Biochemist: This site on the ribosomal protein L11 C-terminal domain-containing protein mixes charged side chains, small hydroxyl groups and exposed hydrophobic residues. How does a helical minibinder cover the greasy parts while satisfying the polar groups between them?

The target is: MPPKFDPNEVKVIHLRATGGEVGAQSALAPKVGPLGLSPKKIGEDIAKATGDWKGLRVTVKLTIQNRQAAVSVVPSASSLVIKALKEPPRDRKKEKNIKHSKSVPLEEIIDIARIMRNRSLAKELRGTVLEILGTAFSVGCQVDGRSPKDVSDDVKAGEIDIPEE

The starting binder, of 82 residues, is: GLEEEFERLVREFEEIVREVRRKGVERRDLVYLRQEFEYIALLAQQLPPEYREAVRELLELLEEVDRERERIEREERRRRRQ

Here is the predicted structure of the unmutated complex.
Amino acid sequence: MPPKFDPNEVKVIHLRATGGEVGAQSALAPKVGPLGLSPKKIGEDIAKATGDWKGLRVTVKLTIQNRQAAVSVVPSASSLVIKALKEPPRDRKKEKNIKHSKSVPLEEIIDIARIMRNRSLAKELRGTVLEILGTAFSVGCQVDGRSPKDVSDDVKAGEIDIPEE
Amino acid sequence: GLEEEFERLVREFEEIVREVRRKGVERRDLVYLRQEFEYIALLAQQLPPEYREAVRELLELLEEVDRERERIEREERRRRRQ
């Protein structure tokens, strides 16, 4: 009698959400209903888990086992860059905050690249940094007060060294 | 399935690109397209490696749209200085 159900089976699905918002149950039901999950409860859990991302499109991961789901936010390069623009610099020594809204320090770009390393198309951190600089351009932020394109050119030319780690 | 969702998102991405290029590329279009690209790329990691070529092609397209926005911004800055 082969079991139809494996209580240890873990299923992972990805969903798009707007942070802090309860999505339509009609969009959730086809994805979570067959897995034994309540679309209403999952929608509420997603809104709660994404509260720090209010108003931003984010990806959530549902890790499903035994008809229960854990909700987590899957960070993206764009959301990390946007979030960095809205927070004070960690290492800027309580100076003037005049550049916060429009520029990210290169060190933070490298930190974001480390976070995104396992989802990068690149084989090494330097290439991942170039990917994050491309994202910064799309978002419209500066890096160290310069265009991300100019910073990227310096990285490619070897004028800026990127750590291997 | 996942392959069908990936292929639909790629087609929708390309359609949106054509629309925004026709209207004139705005900054919010770049943010939206980047976020769509990131989701498509995430799905591709769960698919056979040949799907990564489609992701690279979308990235090239996104970079074309980025360059169009850069040209528009240069014009806007020049007009502001004048």
């Amino acid at each position: 009698m082969p079991p139809k159900f494996d209580p240890n089976e873990v299923k992972v699905i990805h969903l798009r959400a707007t942070g802090g918002e309860v999505g339509a149950q009609s969009a959730l039901a086809p994805k979570v209903g067959p897995l034994g999950l309540s679309p209403k409860k999952i929608g509420e859990d997603i809104a709660k888990a994404t509260g720090d991302w209010k108003g931003l499109r984010v990806t959530v991961k549902l890790t499903i086992q035994n008809r229960q789901a854990a909700v987590s936010v899957v960070p993206s390069a764009s959301s990390l860059v946007i979030k960095a623009l809205k927070e004070p610099p960690r290492d800027r020594k309580k100076e003037k905050n005049i550049k916060h809204s429009k520029s990210v320090p290169l060190e933070e770009i490298i930190d974001i690249a480390r976070i995104m390393r396992n989802r990068s198309l690149a084989k090494e951190l330097r290439g991942t940094v170039l990917e994050i600089l491309g994202t910064a351009f799309s978002v419209g932020c500066q890096v160290d007060g310069r265009s991300p394109k100019d910073v990227s050119d310096d990285v490619k030319a070897g004028e800026i060294d990127i750590p291997e780690e | 399935g996942l392959e069908e969702e990936f292929e639909r998102l790629v087609r929708e991405f390309e359609e949106i690109v054509r629309e925004v290029r026709r209207k004139g590329v705005e900054r919010r279009d770049l943010v939206y397209l980047r976020q769509e690209f990131e989701y498509i790329a995430l799905l591709a990691q769960q698919l056979p490696p040949e799907y990564r070529e489609a992701v690279r092609e979308l990235l090239e397209l996104l970079e074309e749209v980025d360059r169009e926005r850069e040209r528009i911004e240069r014009e806007e800055r020049r007009r502001r200085r004048q």

Structural biologist: It begins by presenting its second and third helices, and each trial alters the running best. The structures and binding effects, however believable, are all predicted rather than measured.

Biochemist: What does E38->S + L42->F do in helix 2?

Structural biologist: The predicted effect is strongly negative. Binder E38 hydrogen-bonds to target S76 and S78, and the shorter serine loses those bonds, only grazing target M116 and R119. Phenylalanine keeps leucine's contact with target H14 and adds R119. This trial alone cannot apportion the damage.

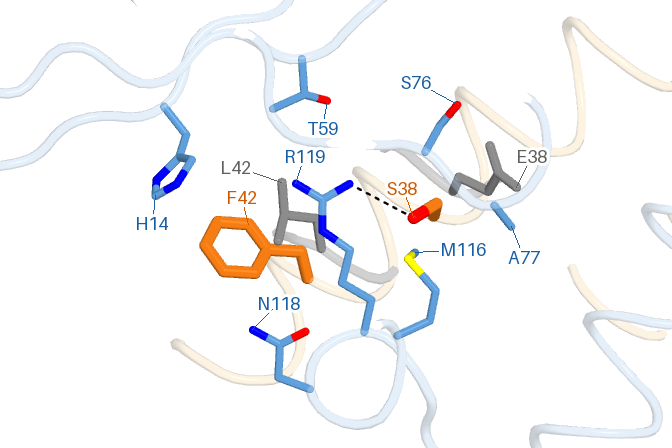
E38->S + L42->F, with old side chains gray, new ones orange and target residues, including H14, S76 and R119, blue. Each close-up shows one of several predicted models, with close polar atoms joined by dashes; some don't hold up in repeat predictions, and the text doesn't count them.

Biochemist: And E38->P alone?

Structural biologist: Again the predicted effect is strongly negative, and the binder has no reliable placement on the target. Proline lacks a backbone NH and may distort helix 2.

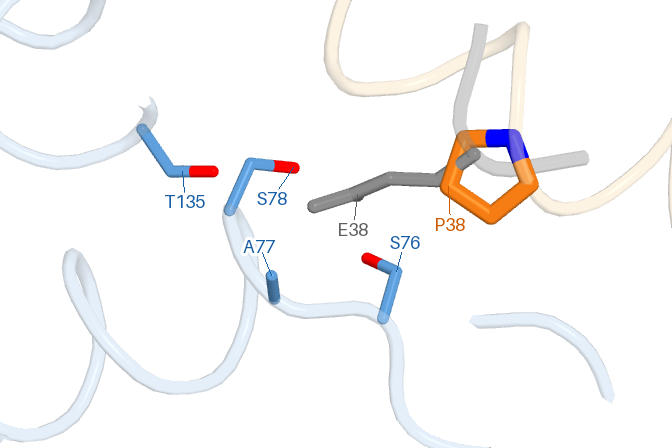
E38->P with target S76, A77, S78 and T135.

Biochemist: What about L42->F + R56->K, across helices 2 and 3?

Structural biologist: The predicted effect is neutral, so the starting design stays. Phenylalanine again reaches target R119, lysine gives up a faint contact with target L121, and binder Y39 loses its bond to the target H14 backbone. This suggests that the serine was the main problem in the first trial.

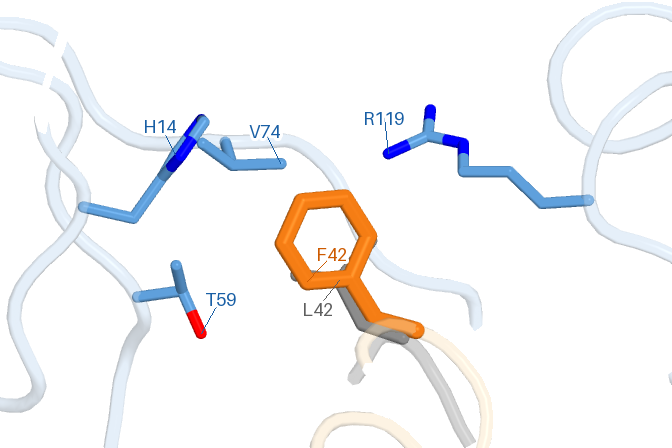
L42->F with target H14, T59, V74 and R119.

Biochemist: How does E38->Q fare?

Structural biologist: Its predicted effect is negative. The uncharged amide rests against target S76 and bonds to the A77 backbone, replacing glutamate's bonds to S76 and S78. Similar size evidently does not ensure the same partners.

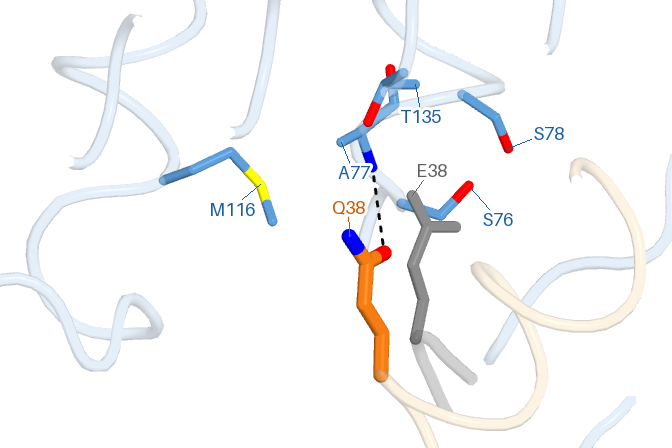
E38->Q with target S76, A77, S78 and M116.

Biochemist: And removing that side chain, with E38->G?

Structural biologist: That is neutral in the prediction, and is not kept. Glycine has no lasting contact, while binder E26 and R27 pick up target K96, perhaps in compensation. Glutamate's hydrogen bonds thus look dispensable, and their loss alone cannot explain the other results here.

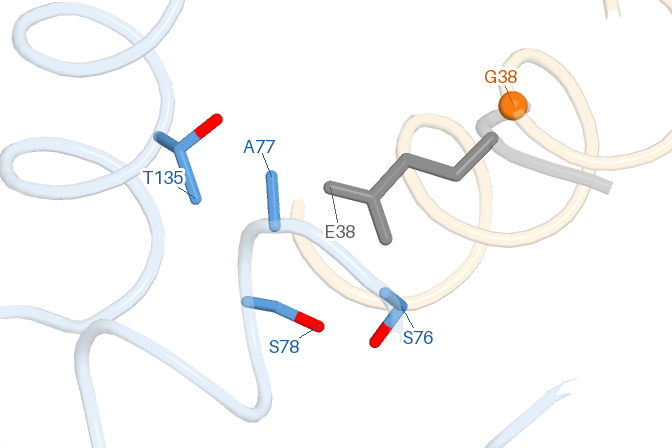
E38->G with target S76, A77, S78 and T135.

Biochemist: What follows from R27->E + R34->Y in helix 2?

Structural biologist: A large negative predicted effect, with no dependable bound arrangement. In the running best, binder R27 hydrogen-bonds to the target F137 backbone, and binder R34 to target S138 and the G134 backbone. Long hydrogen-bond donors probably suit those backbone carbonyls, but either substitution could be responsible.

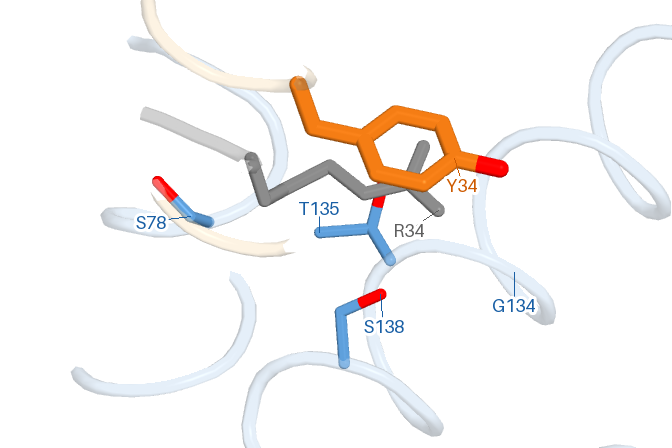
R34->Y with target S78, G134, T135 and S138.

Biochemist: What does Q35->E do in the same helix?

Structural biologist: The predicted effect is positive, and this becomes the running best. Glutamine only brushes the target, whereas glutamate hydrogen-bonds to target S78, and its charge may suit nearby R16 and R57. Binder E38 gives up its bonds to target S76 and S78. Farther off, binder E26 forms a salt bridge with target K96, and the binder R27 backbone bonds to target N97.

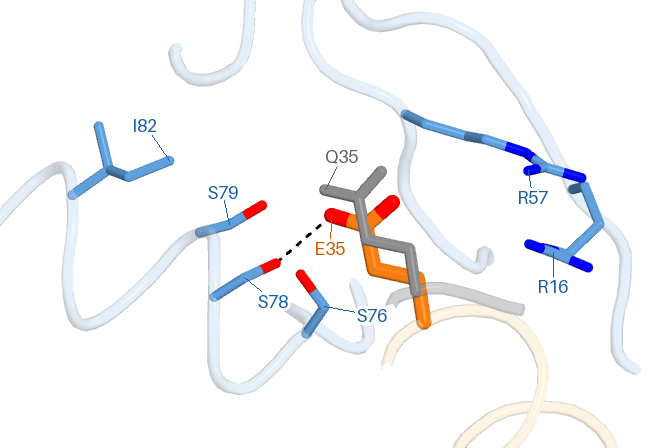
Q35->E with target R16, R57, S76 and S78.

Biochemist: On that background, what about E26->D + E73->Q?

Structural biologist: Here the predicted effect is negative. Aspartate in the binder loop loses the salt bridge to target K96, possibly because it is one carbon shorter. Position 73, in helix 3, skims target F137 either way. The clearer change is in the loop, though neither substitution is isolated.

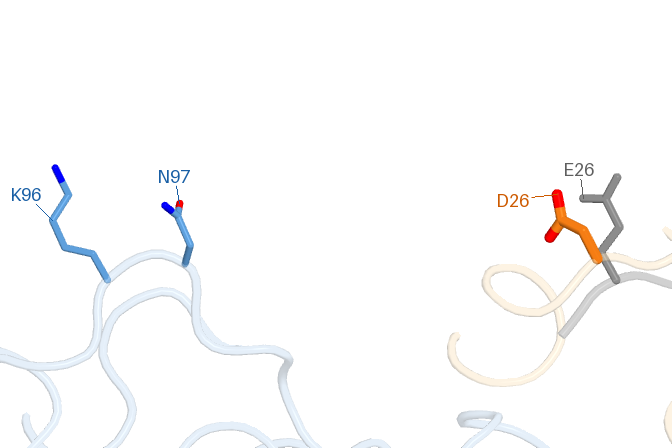
E26->D with target K96 and N97.

Biochemist: And R27->Y + Y32->L, early in helix 2?

Structural biologist: The pair has a strongly negative predicted effect. Tyrosine at 27 still lies against target F137 and G140, but the hydrogen bonds to target N97 and the F137 backbone disappear. Leucine at 32 loses only a glancing contact with target R57. Packing alone may be a poor replacement for arginine's bonding.

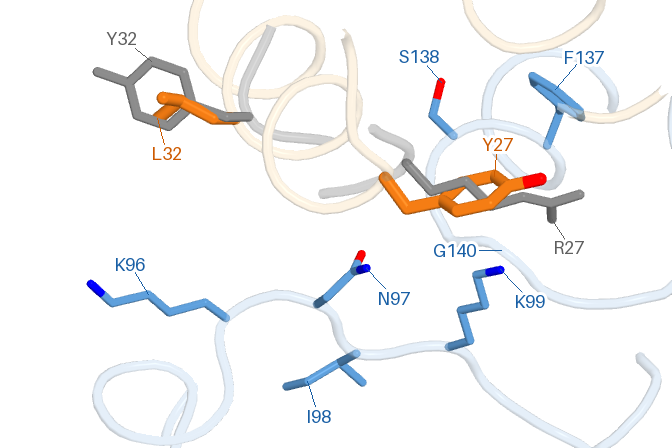
R27->Y + Y32->L with target K96, N97, F137 and G140.

Biochemist: How about R28->W + R56->L, in helices 2 and 3?

Structural biologist: The prediction is negative. Binder R28 bonds to the backbone of target K93 and K96, while tryptophan finds no stable partner, and neighbouring binder contacts with target K96 and N97 also go. Position 56 stays at the fringe of target L121. The bulky ring may unsettle this edge, but the leucine cannot be excluded.

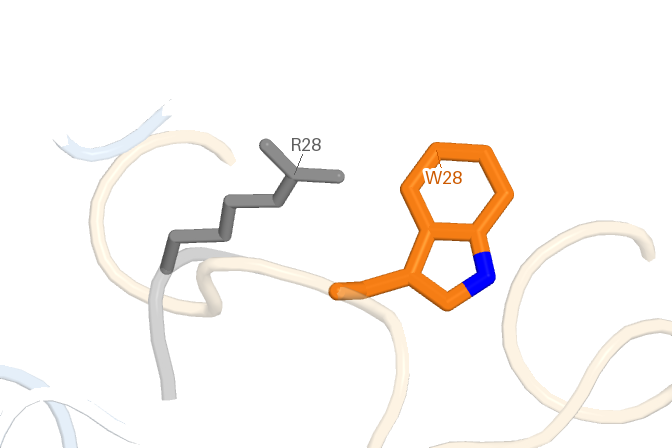
R28->W, with the old binder laid onto the new pose and no target residue close enough to draw.

Biochemist: What happens with R28->Y + L30->H?

Structural biologist: The predicted effect is negative, and large. Tyrosine also fails to engage target K93 and K96. Along helix 2, binder L30 sits against target F137 and S138, but histidine retains only S138. A polar ring may cover that patch less well, although the two substitutions are confounded.

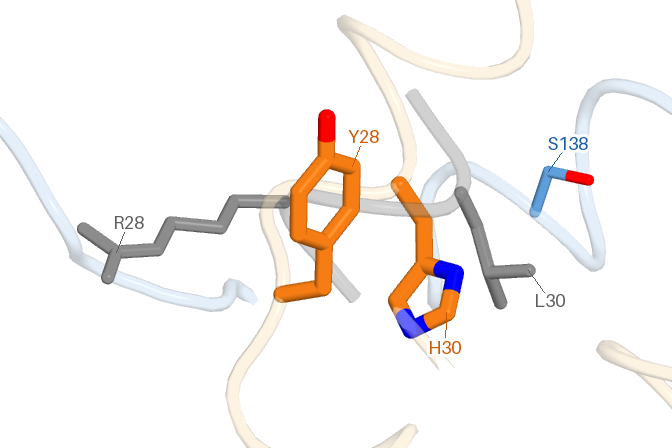
R28->Y + L30->H with target S138, the old binder laid onto the new pose.

Biochemist: And R69->A in helix 3?

Structural biologist: It has a negative predicted effect. Arginine lies against target F137, which alanine hardly reaches, and binder R27 also stops packing against that residue. Arginine's length probably matters here as a surface for covering the ring.

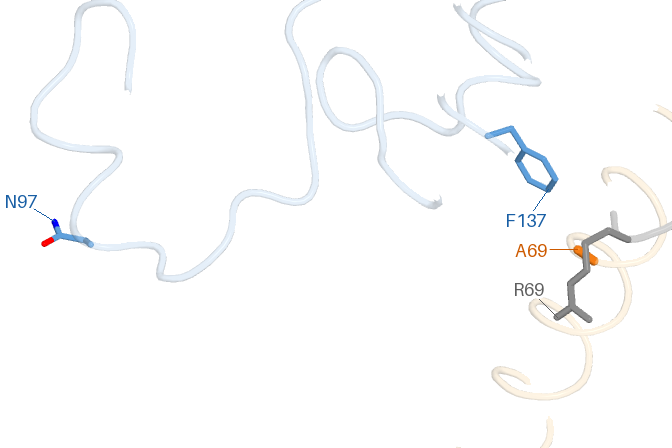
R69->A with target N97 and F137.

Biochemist: What about A41->F + E70->V, one in each contacting helix?

Structural biologist: Together they have a positive predicted effect, and both are carried forward. Alanine has no regular partner, whereas phenylalanine spreads over the target loop at R119, S120 and L121. Valine keeps glutamate's contact with target K149 and adds F137. Binder V55 leaves target L121, but added nonpolar coverage plausibly outweighs that. Neither substitution can take the credit alone.

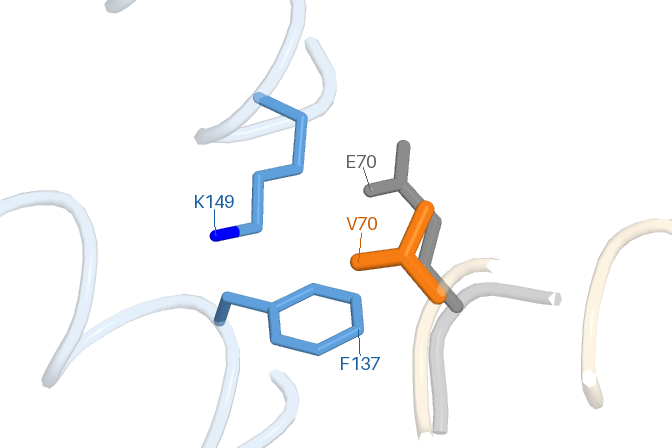
E70->V with target F137 and K149.

Biochemist: From there, what does L30->R do?

Structural biologist: The predicted effect is strongly negative. Arginine keeps leucine's packing against target F137 and S138 and even hydrogen-bonds to both, so its own contacts don't explain the result. Burying a charge near binder R27 may be costly. R27 does lose its packing on target F137, and binder D66 loses a salt bridge to target K149.

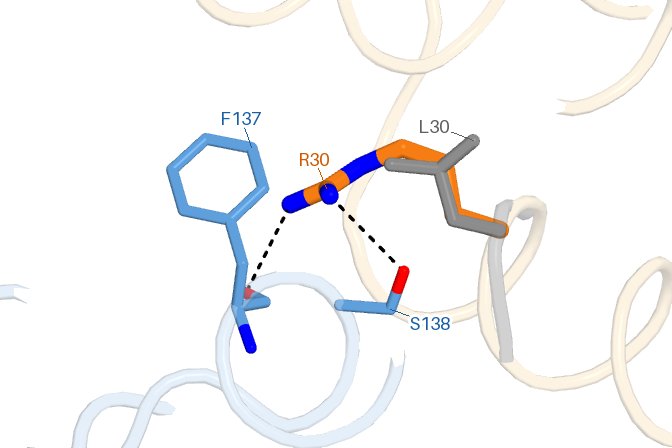
L30->R with target F137 and S138.

Biochemist: And E35->A + E36->I in helix 2?

Structural biologist: A strongly negative effect is predicted. In the running best, binder E35 pairs with target R57 and hydrogen-bonds to S76 and S78, while binder E36 pairs with target R16 and R57. The nonpolar replacements lose all of these bonds, presumably leaving a basic patch without its countercharges.

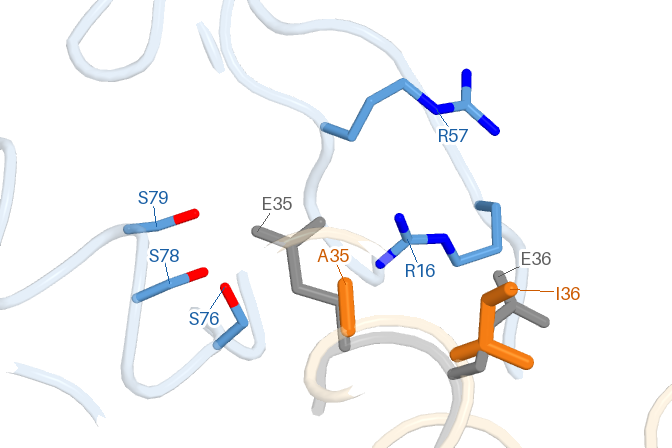
E35->A + E36->I with target R16, R57, S76 and S78.

Biochemist: What about reversing a charge, with R28->D?

Structural biologist: The predicted effect is neutral, and the running best stands. Aspartate loses arginine's bonds to target K93 and K96, but also removes a positive charge beside K96, which may offset the loss. Losing arginine therefore seems insufficient to explain the earlier trials with rings at this position.

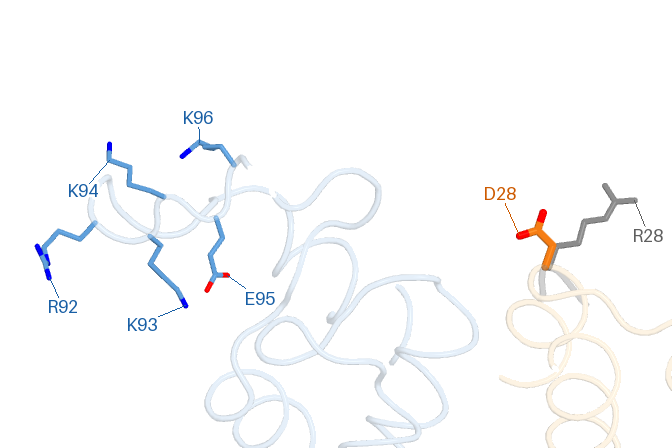
R28->D with target R92 through K96.

Biochemist: How does D66->Y fare in helix 3?

Structural biologist: Its predicted effect is positive, and it joins the running best. Aspartate's salt bridge to target K149 gives way to a ring lying against target G134 and F137. Glycine has no side chain, so it probably leaves room for a flat ring against the target helix. Binder R34 also gains a salt bridge to target E131. Binder E26 and R27 lose their links to target K96 and N97, which suggests those links are expendable.

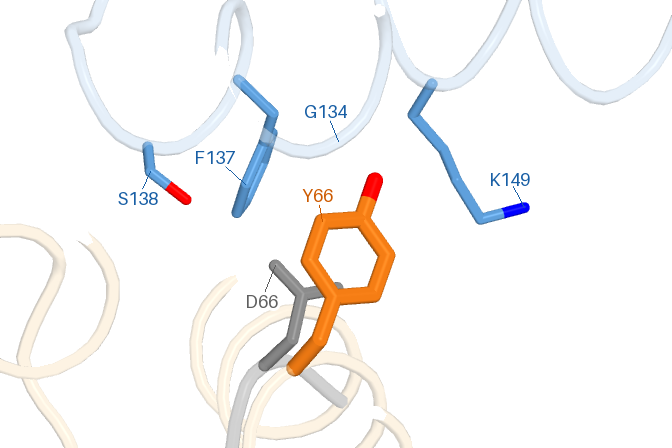
D66->Y with target G134, F137, S138 and K149.

Biochemist: And F41->R in helix 2?

Structural biologist: That gives a strongly negative predicted effect. Arginine still touches target R119 and L121, and adds a bond to the R119 backbone and a salt bridge to E131. However, the contact with target S120 goes, and binder R34 loses its own bridge to target E131. The binder seems to sacrifice aromatic packing merely to move a salt bridge.

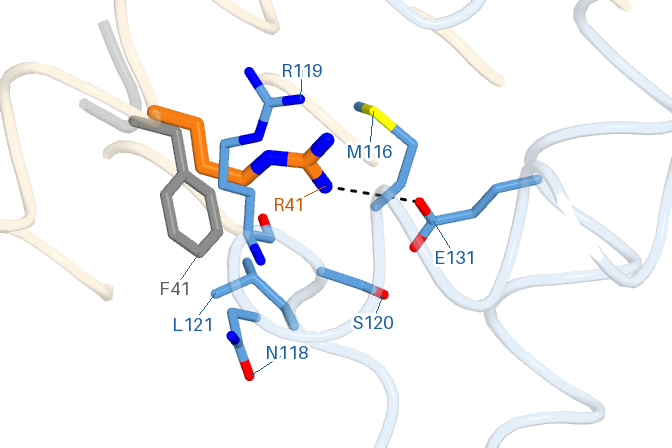
F41->R with target R119, S120, L121 and E131.

Biochemist: Which design is best overall?

Structural biologist: The one carrying Q35->E + A41->F + D66->Y + E70->V. Relative to the start, the predicted effect is strongly positive, and the interface is modelled with confidence.

Its sequence is: GLEEEFERLVREFEEIVREVRRKGVERRDLVYLREEFEYIFLLAQQLPPEYREAVRELLELLEEVYRERVRIEREERRRRRQ

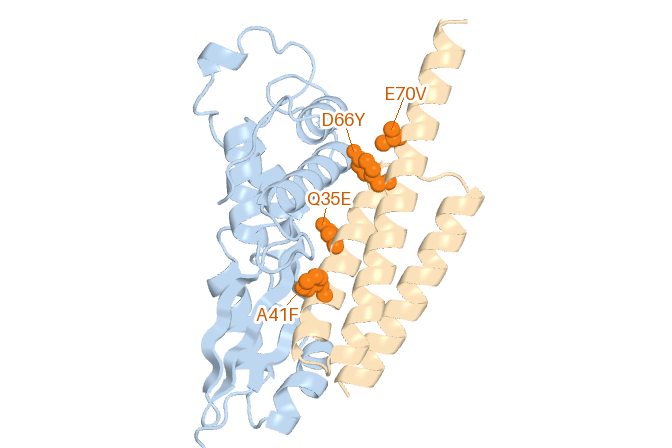
The final complex, with the target pale blue, the binder pale orange and side chains that differ from the start as orange spheres.

Biochemist: So what does this target want from a binder?

Structural biologist: The predictions favor acidic side chains at binder 35 and 36, facing target R16, R57 and S78, and an aromatic ring at binder 41 over the target loop from R119 to L121. Around target F137 they favor broad coverage from the binder: leucine at 30, tyrosine at 66, a long side chain at 69 and valine at 70, though valine's benefit is seen only together with phenylalanine at 41.

They also favor keeping binder arginines 27 and 34, on the evidence of paired substitutions, to meet the target F137 backbone and E131. Binder Y39, L42 and Q46 gather around target H14, although only 42 is varied, and it appears to tolerate phenylalanine.

The predictions disfavor arginine at binder 30 or 41, removal of the acidic pair, and proline, glutamine or probably serine at 38, even though glycine is tolerated there. Rings at binder 27 and 28 are suspect, but appear only in pairs. Extra hydrogen bonds alone do not ensure better predicted binding, particularly where a charge replaces a well-placed nonpolar side chain.